Biochemist: The target is a glutaredoxin domain-containing protein from Hyphomicrobiales, with this sequence: MYASTYSPVVRRPQTADVAVYGSRWCGITMMVRRHLDRAGVPYRFIDWEAHPEARTQLEWIAGGRIGSPTVTIGGQVLVQPSLRELDWALSRAGYR

The starting minibinder is: QPPRDRTEKELWNAFQYAYYNNGSEDDVIDMYEFIIEQLEKMGSKKGLKLAKKIFDKFLKYIHQ

All structures and outcomes here are computed predictions, and none has been checked by experiment.

The first candidate is F34Y. The binder's F34, in helix 2, rests against target M30, R33 and R34. What does adding a hydroxyl do?

Structural biologist: It ranks worse than the starting design and is dropped. The model cannot place the binder reliably, so I can only infer that a polar tip suits this spot poorly.

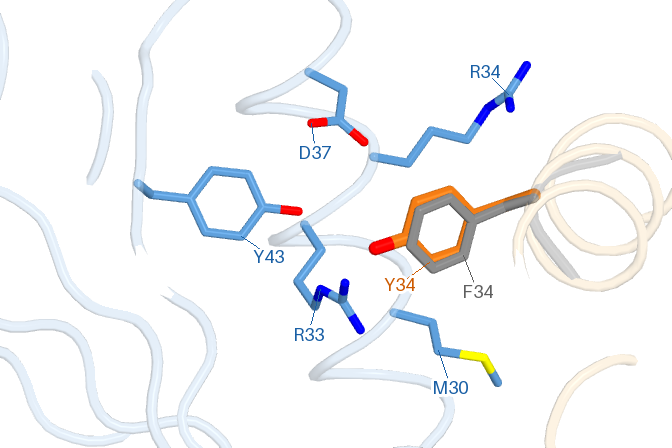
F34Y overlaid on the earlier pose, with the old side chain gray, the new one orange, and target M30, R33, R34, D37 and Y43 blue. Only one of the repeated predictions is pictured each time, with dashes for its possible hydrogen bonds; a bond that most other predictions lack is treated as absent in the text.

Biochemist: Binder D30, also in helix 2, lies against target R34 and forms salt bridges with it and R38. What about D30E?

Structural biologist: It underperforms in silico and is set aside. No dependable binding arrangement emerges. Keeping the negative charge is evidently not enough, though the contacts don't say why.

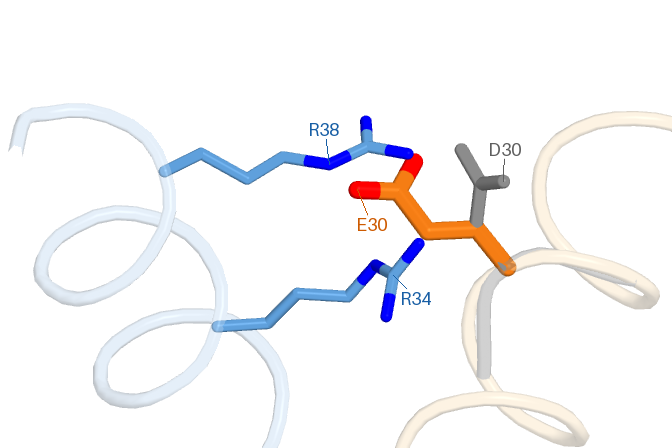
D30E superimposed on the earlier pose, beside target R34 and R38.

Biochemist: In helix 1, binder E10 touches target W25. How does E10I fare?

Structural biologist: It ranks about level, so E10 stays. Isoleucine also meets the tryptophan, suggesting that this contact can be made without a charge.

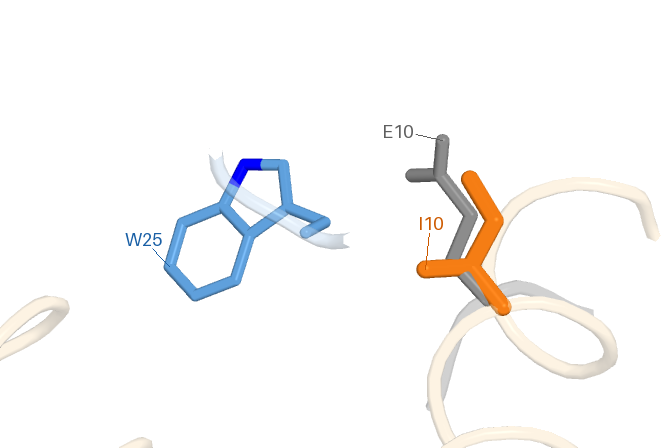
E10I next to target W25.

Biochemist: E33K reverses a charge on binder helix 2, at a position with no consistent target contact. Does that matter?

Structural biologist: The ranking hardly moves, and E33 is retained. Lysine finds no lasting partner either. Binder Q38 loses its contact with target W25, apparently at little cost.

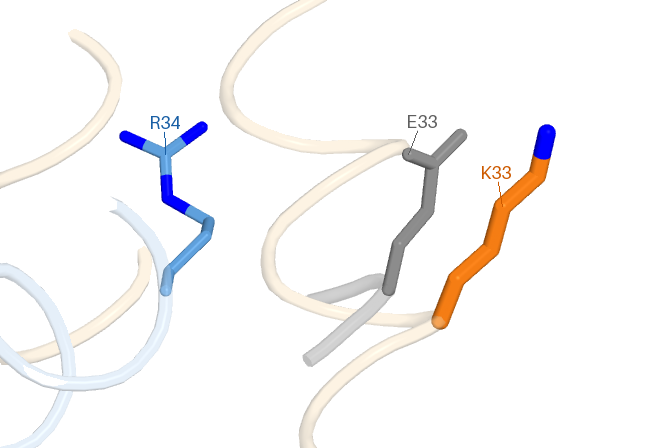
E33K with target R34.

Biochemist: Binder N22, in helix 1, also lacks a regular partner on the target. What happens with N22G?

Structural biologist: It comes out ahead in the prediction and becomes the best design so far. Glycine makes no steady contact either, so the interface doesn't explain the gain. It may ease the turn between the helices, since glycine can adopt backbone angles that most residues find difficult.

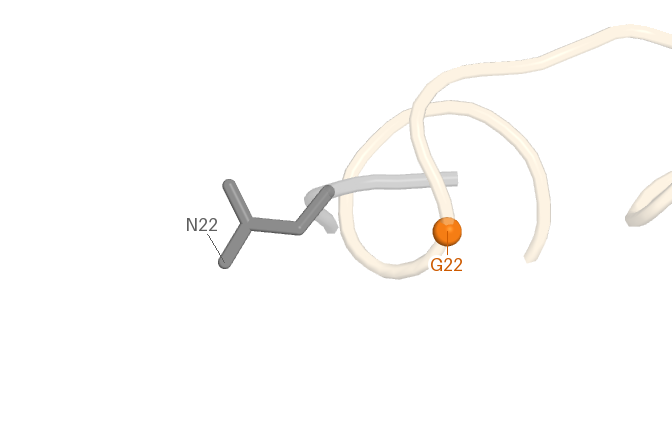
N22G with the old binder overlaid on the new pose and no target residue near enough to draw.

Biochemist: With G22 carried forward, F34Q replaces the binder's ring against target M30, R33 and R34 with an amide. What follows?

Structural biologist: It ranks far worse than the best design so far, with no trustworthy placement. Glutamine probably cannot match the broad nonpolar face that phenylalanine offers to methionine and the arginines' carbon chains.

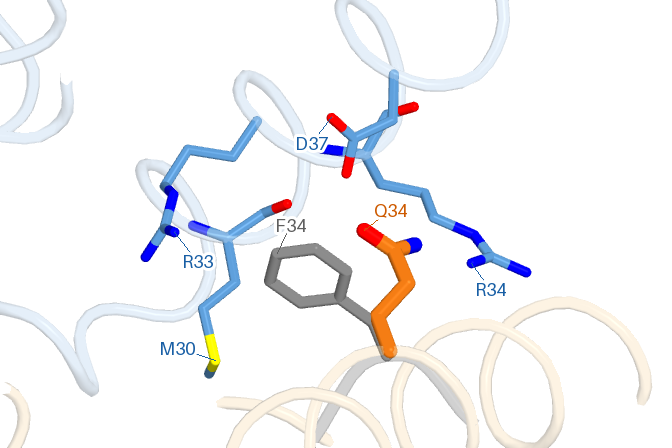
F34Q laid over the earlier pose, with target M30, R33, R34 and D37.

Biochemist: Binder L39, in helix 2, leans on target W25. How does the isomer swap L39I do?

Structural biologist: It comes out behind in the prediction, so leucine stays. Isoleucine still reaches W25. Its branch near the backbone may alter the fit or suit the helix less well.

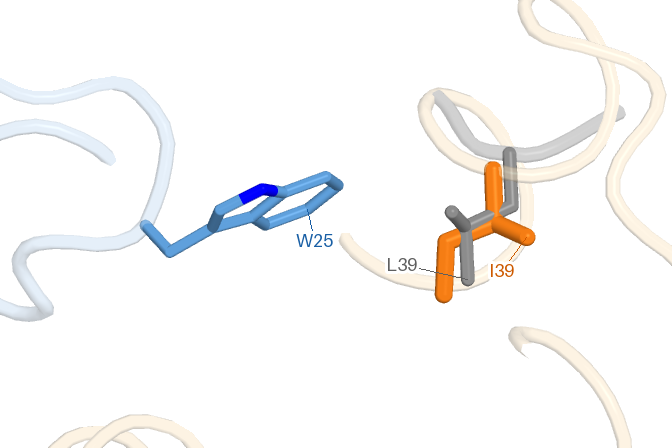
L39I beside target W25.

Biochemist: What about F34Y in the binder carrying G22, where F34 still meets target M30, R33 and R34?

Structural biologist: Here it underperforms by a wide margin in silico. Once more the model cannot settle on a complex. Aromaticity alone seems insufficient, perhaps because the hydroxyl is costly to bury.

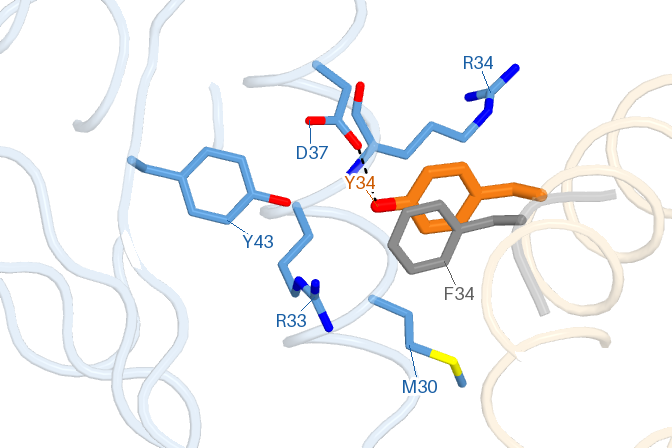
F34Y among target M30, R33, R34, D37 and Y43.

Biochemist: Binder Q38, in helix 2, hydrogen-bonds to target R24 and R33. What does Q38L do?

Structural biologist: By the model, that candidate is far less likely to bind. Its position on the target is uncertain. Leucine's side chain cannot accept hydrogen bonds from arginine, which plausibly accounts for the loss.

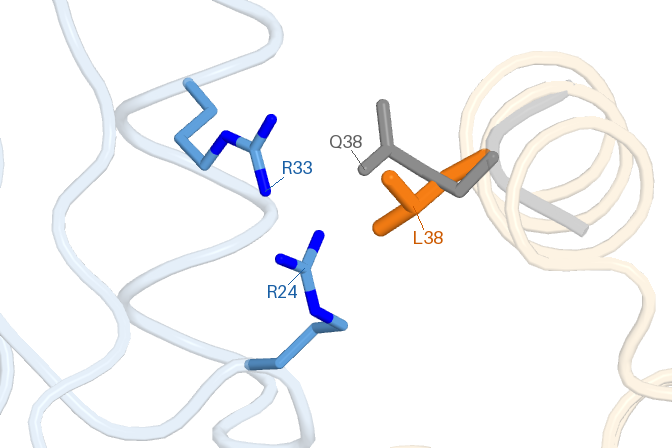
Q38L with target R24 and R33.

Biochemist: Binder Y17, in helix 1, covers target G27, I28 and M31. How does Y17K compare?

Structural biologist: It falls far behind in the prediction, and no reliable complex forms in the model. Either losing the ring or adding a positive charge could be responsible.

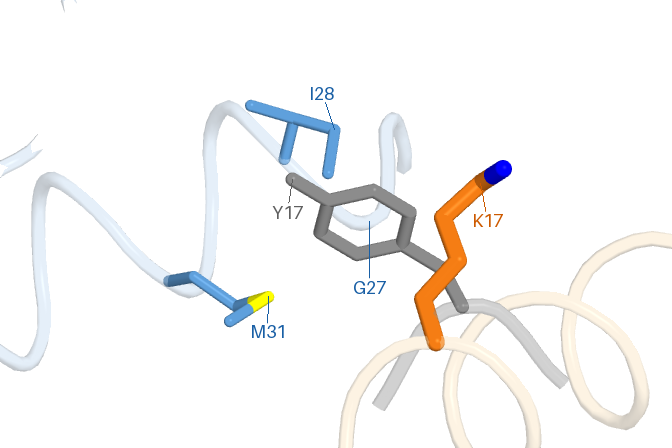
Y17K near target G27, I28 and M31.

Biochemist: F34E puts an acid where the binder's ring contacts target M30, R33 and R34. What is the result beside those arginines?

Structural biologist: It ranks far worse, so F34 remains. The model finds no convincing arrangement. Nearby arginines need not call for an acid, and this spot appears to want nonpolar packing.

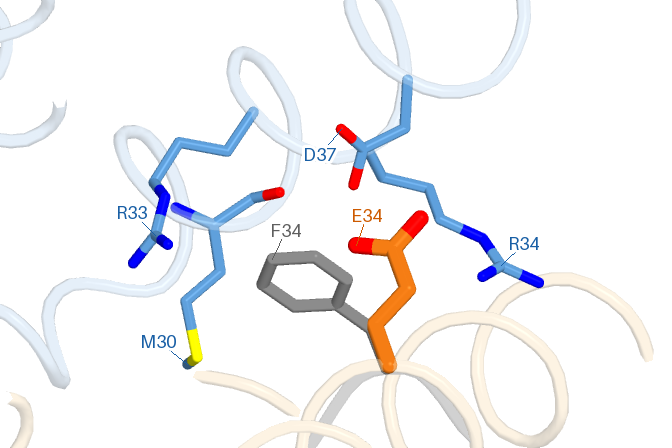
F34E superimposed on the earlier pose, with target M30, R33, R34 and D37.

Biochemist: And Y17R, at the binder tyrosine facing target G27, I28 and M31?

Structural biologist: It underperforms heavily in silico, with no well-defined docking. Arginine and lysine give the same result, hinting that this patch disfavors long, positive side chains.

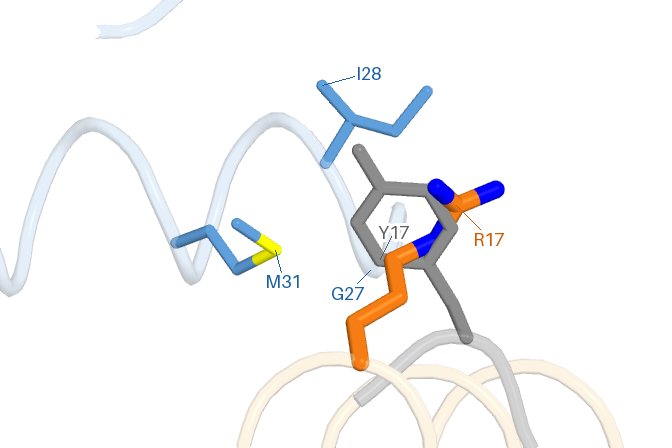
Y17R alongside target G27, I28 and M31.

Biochemist: In the best design so far, binder E10 touches target W25 and sits near the like charge of target E49. What about E10H?

Structural biologist: It ranks worse and is not kept. Histidine only grazes W25, so lost packing may outweigh any relief from repulsion.

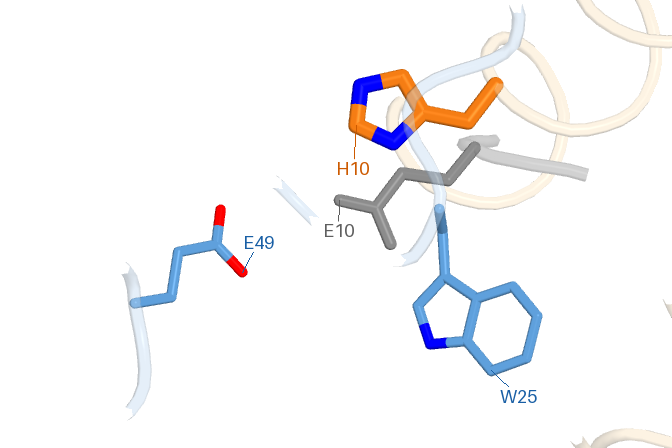
E10H with target W25 and E49.

Biochemist: E10F replaces that same glutamate, next to target W25 and E49, with a nonpolar ring. How does it do?

Structural biologist: The model makes it much less likely to bind and cannot position it with confidence. Since isoleucine is tolerated in the starting design while both rings lose ground, I suspect shape matters more than charge here.

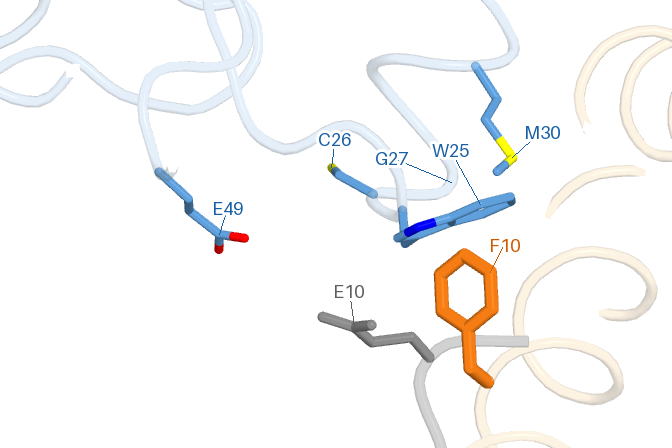
E10F with target W25, C26, G27, M30 and E49.

Biochemist: Q38R changes the binder glutamine that hydrogen-bonds to target R24 and R33. Where does it land?

Structural biologist: Behind the best design so far in the prediction, so Q38 stays. The binding geometry is unresolved. Like leucine, arginine lacks glutamine's acceptor oxygen, and it may also repel the target's arginines.

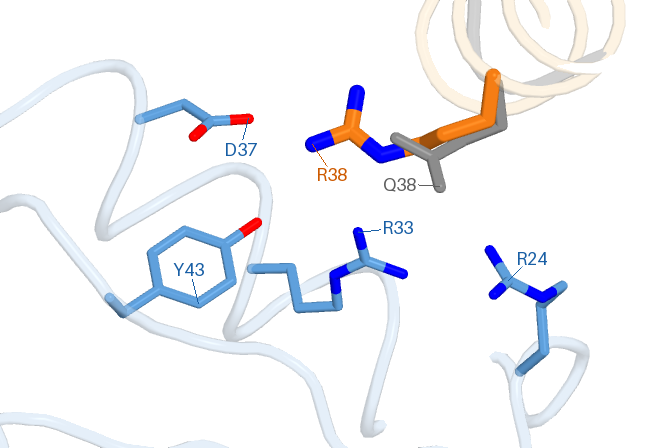
Q38R overlaid on the earlier pose, with target R24, R33, D37 and Y43.

Biochemist: Y17D puts a short acid in place of the binder's ring on target G27, I28 and M31. What happens?

Structural biologist: It outperforms the best design so far by a large margin in silico and is carried forward. D17 nestles against target G27 and I28 and hydrogen-bonds to their backbone, while binder N21 gains contact with I28.

Those target residues begin a helix, where exposed backbone NH groups and a partial positive charge generally welcome a carboxylate. Aspartate probably caps that helix, which would also explain why lysine and arginine fare poorly.

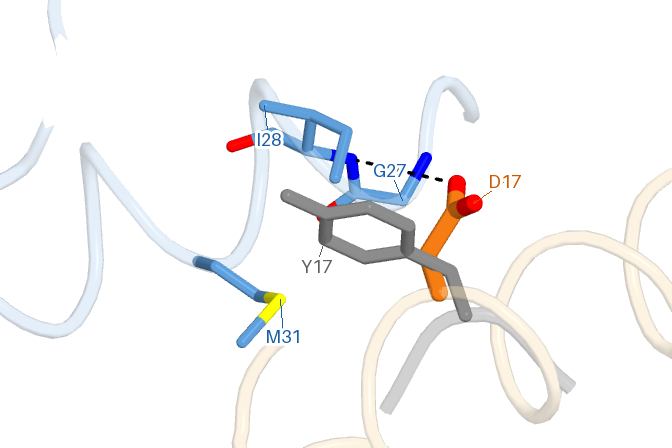
Y17D beside target G27, I28 and M31.

Biochemist: The binder now carries D17 and G22. Its R6, in the loop before helix 1, lies against target W25. What does R6P do?

Structural biologist: It ranks better and joins the best design so far. Proline keeps the W25 contact. Its ring often sits well against tryptophan, and its restricted backbone may steady the loop.

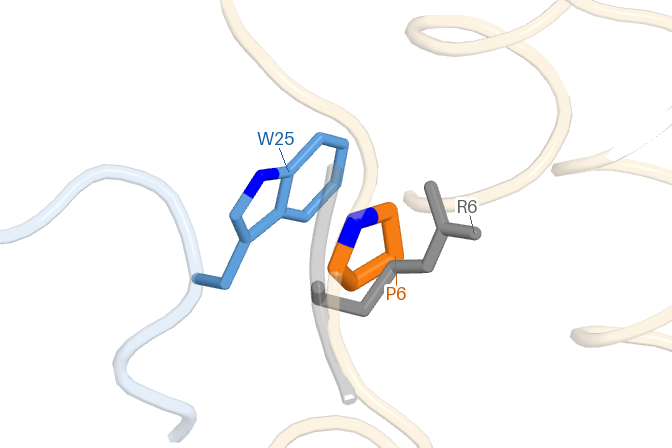
R6P next to target W25.

Biochemist: The neighboring binder loop residue, D5, only brushes target W25. What about D5N?

Structural biologist: The prediction is essentially unchanged, and D5 stays. Asparagine is just as peripheral, so the charge here seems to matter little.

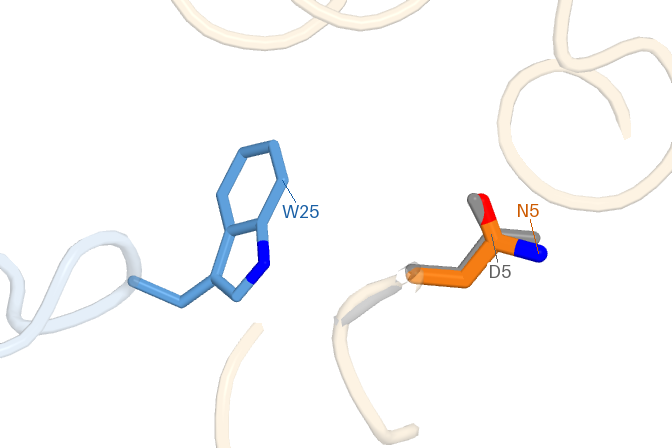
D5N with target W25.

Biochemist: Binder D30 rests on target R34 and pairs with the charges of target R34 and R38. How does D30W fare?

Structural biologist: It roughly ties in silico and is not adopted. Tryptophan gives up those salt bridges and lies against target M30 and R34. Target R34 gains a salt bridge to binder D27, but loses those to binder E33 and E37, along with its contact with binder F34. Gains and losses may cancel. With tryptophan tolerated, size alone is unlikely to explain the D30E result.

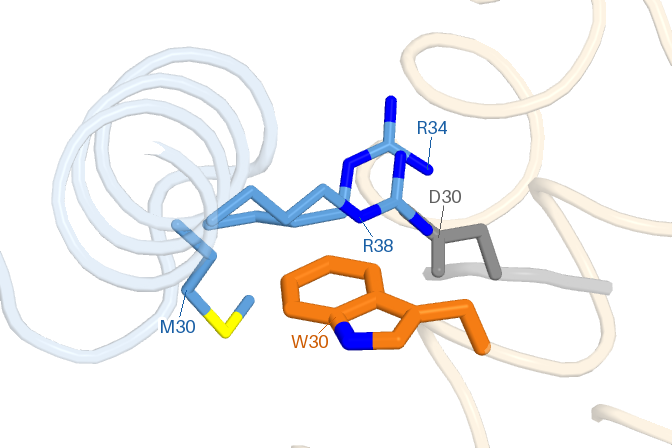
D30W with target M30, R34 and R38.

Biochemist: Which design is best overall?

Structural biologist: The one carrying R6P, Y17D and N22G. It ranks far better than the start, and its interface is predicted with confidence.

Its sequence is: QPPRDPTEKELWNAFQDAYYNGGSEDDVIDMYEFIIEQLEKMGSKKGLKLAKKIFDKFLKYIHQ

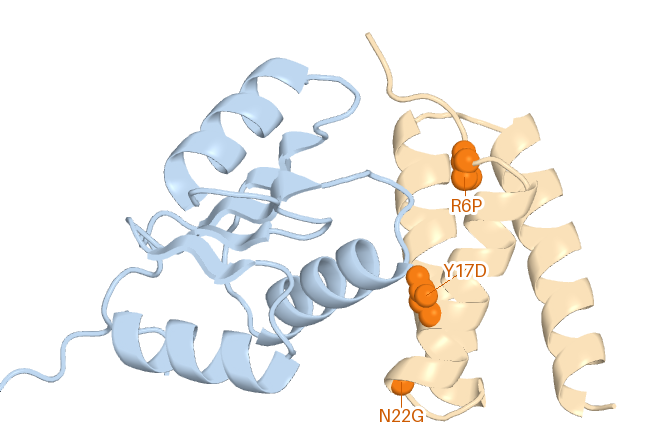
The whole final complex, with the target pale blue, the binder pale orange, and the side chains that differ from the start as orange spheres.

Biochemist: So what does this target want from a binder?

Structural biologist: The predictions favor a short acid at binder position 17, hydrogen-bonded to the backbone of target G27 and I28. They favor phenylalanine at 34 against target M30, R33 and R34, and glutamine at 38 as a hydrogen-bond partner for target R33.

Target W25 is surrounded by binder P6, E10, I35, Q38, L39 and M42, with proline preferred to arginine at 6 and leucine to isoleucine at 39. Binder R4 adds a backbone hydrogen bond with W25 and a salt bridge to target E49, while binder M31 covers target G27, M30 and M31. No mutation tests binder R4, M31, I35 or M42.

Binder D30, E33 and E37 pair with target R34, although the acid at 30 can give way to tryptophan without a clear predicted cost. Away from the interface, glycine is favored at 22.

On the binder, the predictions argue against positive charge at 17, polar groups at 34, losing the acceptor at 38, aromatic rings at 10 and glutamate at 30. Even conservative mutations can rank worse, so each side chain needs to suit both the shape and the chemistry of its site, including the target's backbone.